Interface edits in a minibinder designed against ribonuclease VapC

The surface covered by the binder was a largely helical patch of ribonuclease VapC from Actinomycetota. It combined a group of arginines, a helix rich in acidic side chains, and exposed nonpolar residues. The 64-residue starting design lay across this patch with a loop and its second and third helices. All structures and outcomes described here came from computation, and no affinity was measured.

Target sequence: MTRYLLDTNILLYARGGEHPYRDPCRATLLASRDGRLSLEASVEVVQEYAHVLLRRGDDRATILDEVDEVRAMLRLLEFDTDVLTVTTELLWSYADLGVRDAVHAATAIEADIDRVLSTDRVFDLVHEVNRVDPTDPELMPRS

Starting binder sequence: MTPEQREELLRLVEAALERDGVDFLDSGPHIEGALARLGLDPADIDRETRRRILALYRRYWYRR

In silico complex, binder last:
């Protein structure tokens, strides 16, 4: 079963409004639930998701319910000092890489996950990982 | 919150999960409805109860 490191944008599209990425992102989460692939995420994904909702002014109780739902859907990987060390090395190496994206790439590297599921092409610049777009037909091979 | 309120809240949340199935992609769980039926605010939920609600969500998301 192939392992993918989940970027926060997958969750945002899957639970967001109409968009070409919504259904592909939803399908990846359902495929992971069903055991057809393994989506794993830094614990920072949950915090990042909650932060986005708070900035949009969503009701706090609604955000807390949604955080628990999202956490239940994910296999979470810890953010420790080893991941932080790799995060800062990536930030030194890639000037266009944002801090949160560096955390996700570093989490993948430390967990020996070489694929990052993301709509963000910035991961194409990071030589240590391979970005997979949620629309990639190889994610959902006919079975 | 009292132990009695906790167990009733957990029963109501689980009943909603059983009735509606689990699809966390479109609509949230029915915790707000369960709170309203008991006259509780989200702030009344203690840490133990939140942990047990998360365990229910995990069980129902992955159940097969």
């Amino acid at each position: 079963m192939t392992r993918y490191l989940l970027d926060t944008n997958i969750l945002l599209y899957a639970r967001g409004g109409e968009h070409p990425y919504r259904d592909p992102c939803r399908a990846t989460l359902l495929a992971s639930r069903d055991g057809r692939l393994s989506l794993e995420a830094s614990v920072e994904v949950v915090q990042e998701y909650a932060h986005v909702l708070l900035r949009r002014g969503d009701d706090r109780a609604t955000i807390l319910d949604e955080v628990d739902e999202v956490r239940a859907m994910l296999r979470l990987l810890e953010f420790d000092t080893d991941v932080l060390t790799v995060t800062t090395e990536l930030l030194w190496s890639y000037a266009d890489l944002g801090v949160r994206d560096a955390v996700h790439a570093a989490t993948a590297i430390e967990a020996d996950i070489d694929r990052v599921l993301s709509t963000d092409r910035v991961f194409d610049l990071v030589h240590e990982v391979n970005r997979v777009d949620p629309t990639d037909p190889e994610l959902m091979p006919r079975s | 919150m009292t132990p009695e309120q906790r167990e009733e809240l957990l029963r109501l949340v689980e009943a909603a999960l059983e009735r509606d199935g689990v699809d966390f992609l479109d609509s949230g769980p029915h915790i707000e409805g369960a709170l309203a039926r008991l006259g509780l605010d989200p702030a009344d939920i203690d840490r133990e109860t939140r942990r047990r609600i998360l365990a229910l969500y995990r069980r129902y998301w992955y159940r097969r």

Each round applied one or more edits to the template, meaning the best design up to that point. Residues belong to the binder unless identified as the target's.

Round 1. G28M+E32K+R58H was tried on the starting design. G28 grazed target E69, E32 hydrogen-bonded to target T62 near the like-charged target D59, and R58 rested on target A72. Predicted binding dropped sharply, and the template was kept. The variant could not be placed reliably on the target, so any relief of charge repulsion by K32 was hidden and no single edit could be blamed.

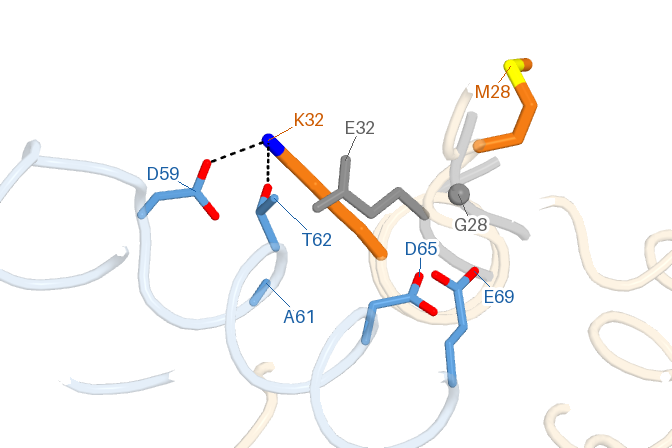
E32K+G28M near target D59, T62 and E69, with old side chains in gray, new ones in orange and target residues in blue. These views use one predicted model apiece and draw its polar contacts as dashes; a bond that most other predictions lack is treated as absent in the text.

Round 2. L54V shortened a third-helix side chain that lay against target R71 and A72. Compared with the template, the variant had the advantage in predicted binding, and L54V was carried forward. V54 kept the contact with target R71 and met target D68 in place of target A72. The smaller side chain may have let the helix seat more comfortably on the target.

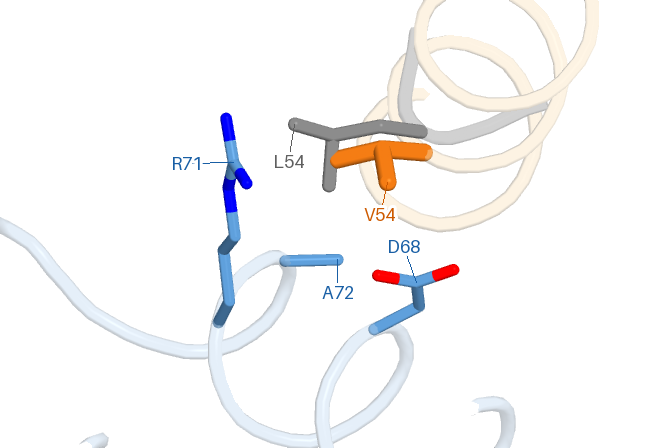
L54V beside target D68, R71 and A72.

Round 3. In S27Y+R58K+R64Y, the loop serine had only brushed target R15 and E69. R58 had hydrogen-bonded to the backbone of target R71, A72 and L74, and R64 had formed a salt bridge with target D34. The edits rendered the binder far weaker in the prediction and were discarded. No dependable pose emerged. Lysine cannot reproduce arginine's spread of hydrogen bonds, and tyrosine cannot form the salt bridge, so either change could have contributed, as could the bulk at position 27.

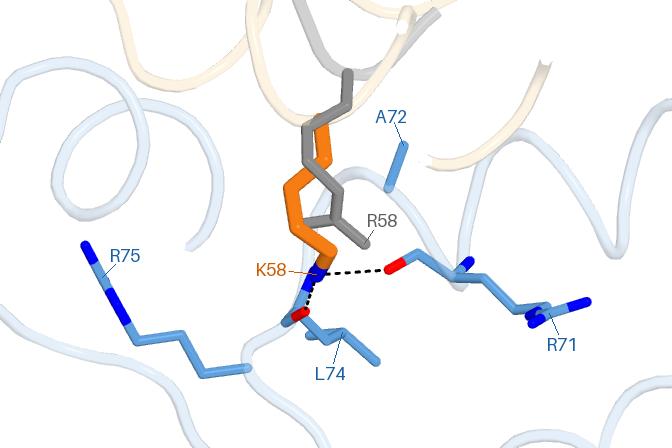
R58K beside target R71, A72, L74 and R75.

Round 4. Binding was evaluated for D26N, at a loop aspartate that formed a salt bridge with target R26. The edit hurt predicted binding and was not kept. N26 still reached target R26, but through a hydrogen bond. Elsewhere, F24 gained contact with target V70, and R58 lost its bond to the backbone of target L74. Because asparagine is nearly the same size as aspartate, the missing negative charge was the likeliest cause.

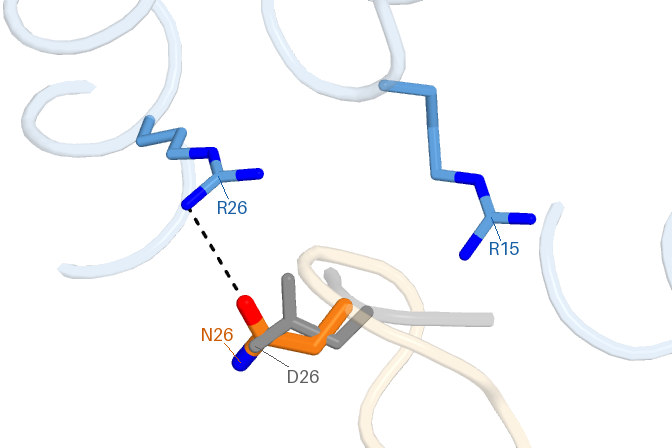
D26N with target R15 and R26.

Round 5. L25F+D26N+R59K was assessed next. L25 lay against target R26, L29 and L30, D26 paired with target R26, and R59 had no persistent partner. The call on predicted binding was unfavorable, and the template stood. The loop was repositioned: F25 met target A14, R15, Y49, E66 and V70, while the N26 backbone bonded to target E69. F24 left target R15 and M73 for target R26 and L30. These contacts apparently did not repay those lost, although D26N alone had already been unfavorable.

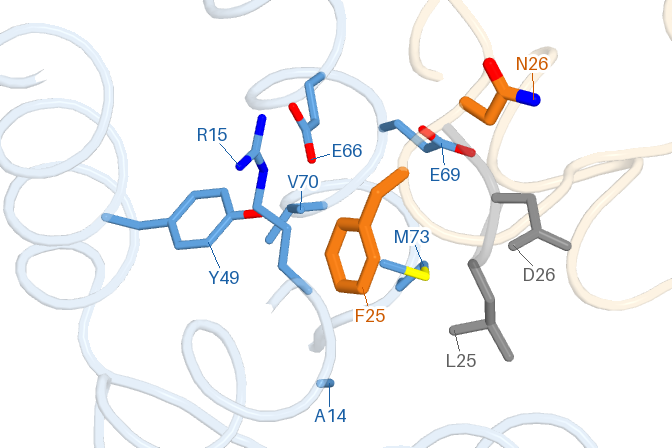
L25F+D26N near target A14, R15, Y49, E66, E69 and V70, with the old binder superposed on the new pose.

Round 6. F24L+L25E+R58Y altered the loop and the third helix. F24 touched target E69 and M73 and bonded through its backbone to target R15, L25 adjoined target L29 and L30, and R58 held the target backbone. The variant was flagged for a large predicted loss of affinity and set aside. Its placement was unresolved. A carboxylate facing the target's leucines was one plausible penalty, though it was not tested alone.

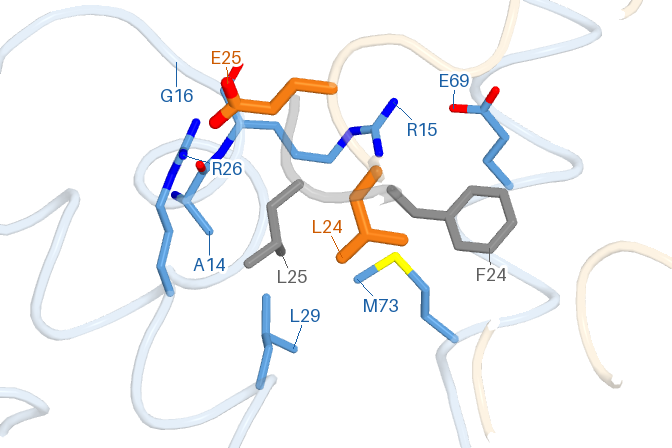
L25E+F24L near target R15, R26, L29 and M73, with the variant superposed on the earlier pose.

Round 7. R50K+V54L+R58A was tried along the third helix, where R50 formed a salt bridge with target D68, V54 touched target D68 and R71, and R58 bonded to the target backbone. Modelled binding fell steeply, leaving the template unchanged. No credible complex was obtained. The edits reversed the favorable L54V and removed the hydrogen-bonding group of R58, both likely costs, while the effect of R50K remained unknown.

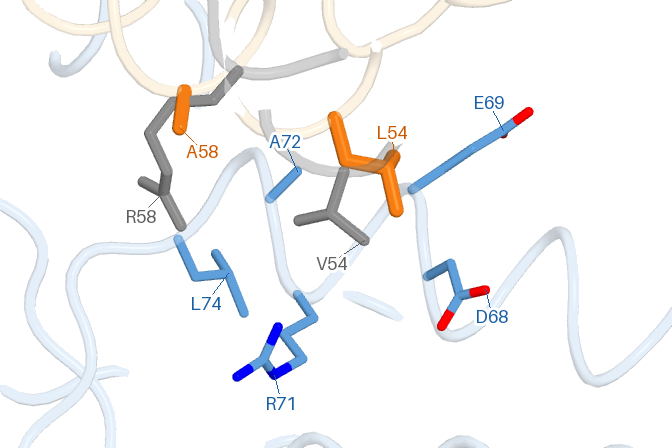
V54L+R58A facing target D68, R71, A72 and L74.

Round 8. G28M+P29R+Y57K replaced two loop residues that skimmed target E69 and D65, respectively, and a tyrosine that lay over target D65, D68 and E69, hydrogen-bonding to the first. In predicted binding, the template won by a wide margin and was retained. The variant had no well-defined pose. Added positive charge near the acidic helix was therefore not sufficient, perhaps because the aromatic packing was lost or the loop became crowded.

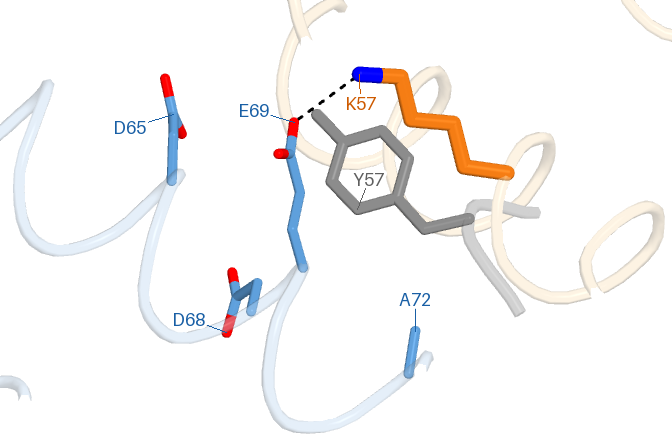
Y57K opposite target D65, D68, E69 and A72.

Round 9. F24Y+H30F+R58K changed the phenylalanine on target E69 and M73, a histidine in marginal contact with target D65 and E69, and the arginine bonded to the target backbone. As modelled, the edits left the binder much less able to hold the target, and they were dropped. The pose was again uncertain. That had been true of each variant lacking R58, which suggested an anchoring role, although other edits were always present.

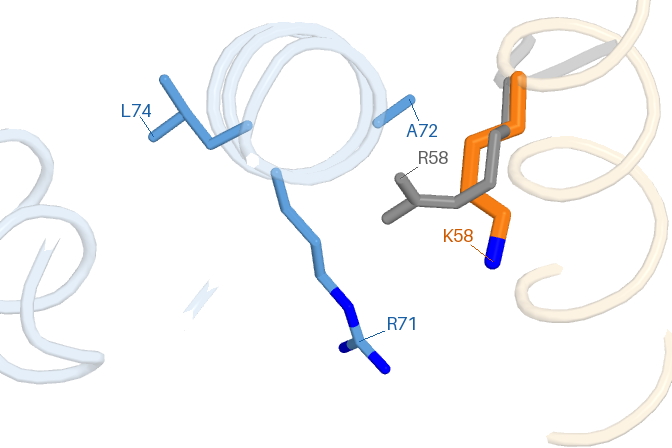
R58K near target R71, A72 and L74, with the variant superposed on the earlier pose.

Round 10. Binding was evaluated for S27G+H30Y+E32Q. S27 lay at the fringe of target R15 and E69, H30 at the fringe of target D65 and E69, and E32 had no lasting contact in this template. The edits helped predicted binding, and all three entered the template. Y30 settled against target E69, Q32 met target A61 and D65, and the G28 backbone gained a hydrogen bond to target E69. Y57 lost its packing against target D65, and R64 lost its salt bridge with target D34. Removing a negative charge beside the acidic helix, enlarging the ring and freeing the loop with glycine could each have helped.

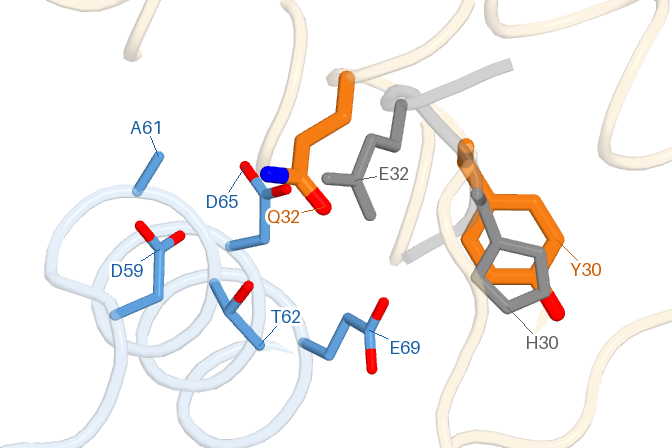
E32Q+H30Y alongside target D59, A61, T62, D65 and E69.

Round 11. D26W placed a large aromatic residue where aspartate had paired with target R26. The computed effect on binding was unfavorable, and D26 stayed. W26 lay against target A14 instead. F24 lost its contacts with target R15 and M73, and L25 its packing against target R26, although Q32 gained a hydrogen bond to target T62. Together with D26N, this implied that the salt bridge was worth more than either neutral replacement offered.

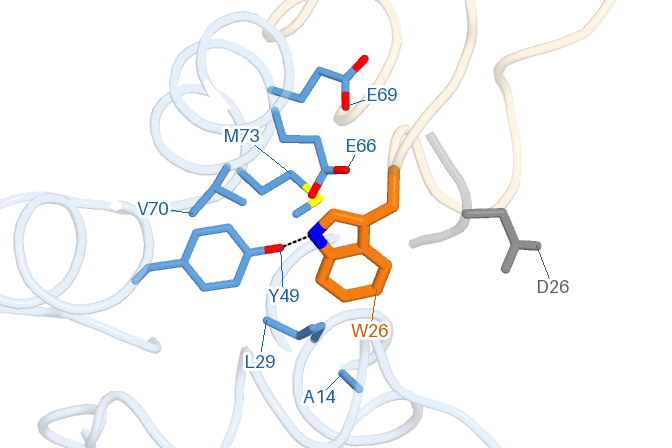
D26W among target A14, L29, Y49, V70 and M73.

Round 12. L25T+G27M+W61F edited a leucine touching target R26, L29, L30 and M73, a glycine just reaching target R15 and E69, and a tryptophan resting on target R33 and M73. The prediction flagged a large affinity loss, and the edits were not adopted. T25 merely grazed target E69, M27 engaged that same residue, and the D26 salt bridge disappeared. Since F61 kept the tryptophan's partners, the loop's departure from the target's leucines and arginine seemed the likelier cause.

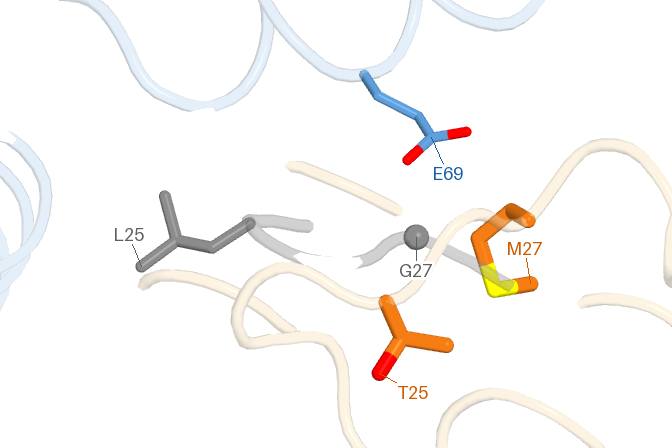
L25T+G27M near target E69, with the old binder superposed on the new pose.

Round 13. D26E+I31V+Y57W was tried, with D26 bridging to target R26, I31 touching target D65, and Y57 covering target D68 and E69. Predicted binding dropped greatly, and the template was kept. E26 preserved the salt bridge and V31 still met target D65, whereas W57 retained target E69 but not target D68. Tryptophan may have fitted poorly, but these modest contact changes did not explain the size of the loss.

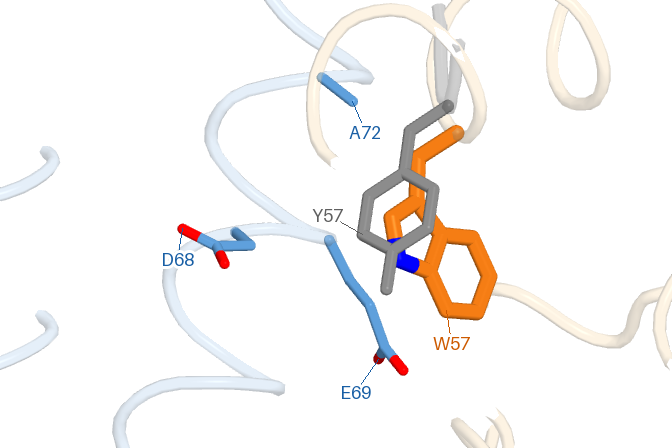
Y57W beside target D68, E69 and A72.

Round 14. Y62R replaced a tyrosine that leaned on target R33 and hydrogen-bonded to the backbone of target M73. The comparison of predicted binding went heavily to the template, which remained in place. R62 made only glancing contact with target S32 and R33, and the loop's contacts shifted, with G28 losing its bond to target E69. This lone edit marked Y62 as important, probably because its ring and hydroxyl both had partners, whereas arginine brought a like charge toward target R33.

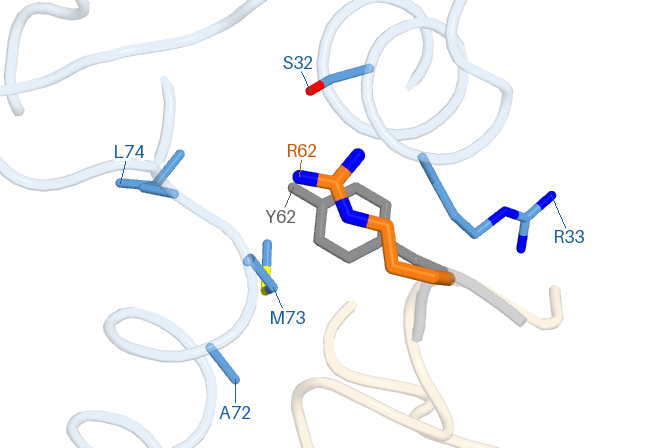
Y62R near target S32, R33 and M73.

Round 15. In G28A+R51E+Y57F, the glycine had bonded through its backbone to target E69, the arginine had no stable contact, and the tyrosine had covered target D68 and E69. The edits made the binder hold the target more tightly in the prediction, and all were carried forward. E51 formed a new salt bridge with target R71, while A28 and F57 preserved their predecessors' contacts. The new charge pair was the most visible explanation, though it was not isolated, and the hydroxyl at position 57 appeared dispensable.

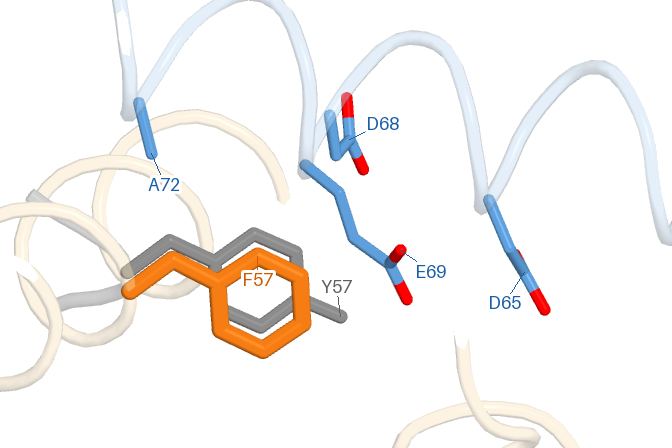
Y57F opposite target D65, D68, E69 and A72.

Round 16. Binding was evaluated for R59K, at a third-helix position without sustained target contact. The edit neither appreciably helped nor hurt predicted binding, and the template was unchanged. K59 also found no partner, so a charge-preserving exchange there presumably had little to alter.

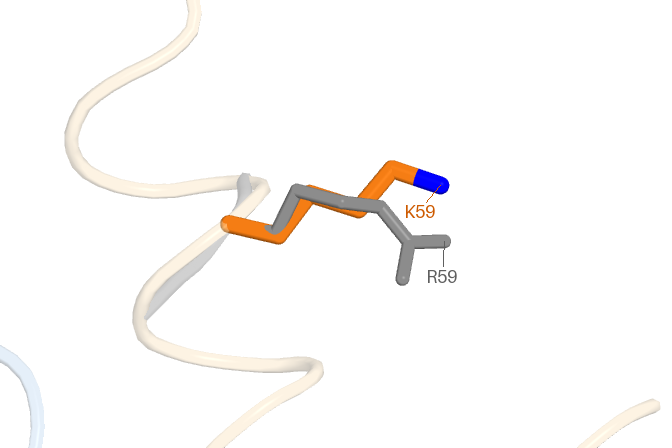
R59K, with no target residue near enough to be drawn.

The best design overall was the template from round 15, which carried S27G+G28A+H30Y+E32Q+R51E+L54V+Y57F. It was predicted to bind far better than the starting design, and its interface was modelled with confidence.

Final binder sequence: MTPEQREELLRLVEAALERDGVDFLDGAPYIQGALARLGLDPADIDRETRERIVALFRRYWYRR

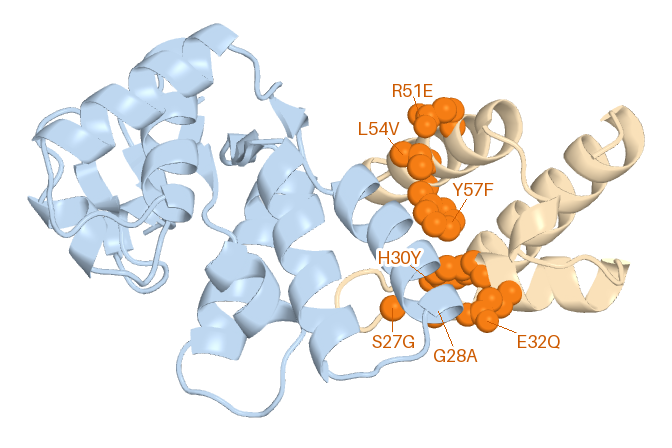
The whole final complex, with the target in pale blue, the binder in pale orange and side chains that differ from the start as orange spheres.

In the binder's loop, the predictions favored nonpolar residues followed by an acid: F24 on target E69 and M73, L25 on target R26, L29 and L30, and D26, which in the final complex paired with target R22 and R26. Small residues at positions 27 and 28 accompanied a backbone hydrogen bond to target E69. Along the target's acidic helix, the preferred side chains were mostly uncharged, with aromatic Y30 on target E69, aliphatic I31 and polar Q32 on target D65, compact V54 on target D68 and R71, and aromatic F57 on target D68 and E69. Charged residues nearby had specific partners, R50 with target D68, E51 with target R71, and R58 with the backbone of target R71. The aromatic pair W61 and Y62 completed the interface at target R33 and M73.

The clearest choices to avoid, judged from predictions for single edits, were asparagine or tryptophan in place of the acid at position 26, leucine rather than valine at 54, and arginine at 62. On the weaker evidence of combined edits, the predictions also disfavored replacing F24, L25 or R58, putting bulky residues at 27 or 28, and placing lysine or tryptophan at 57.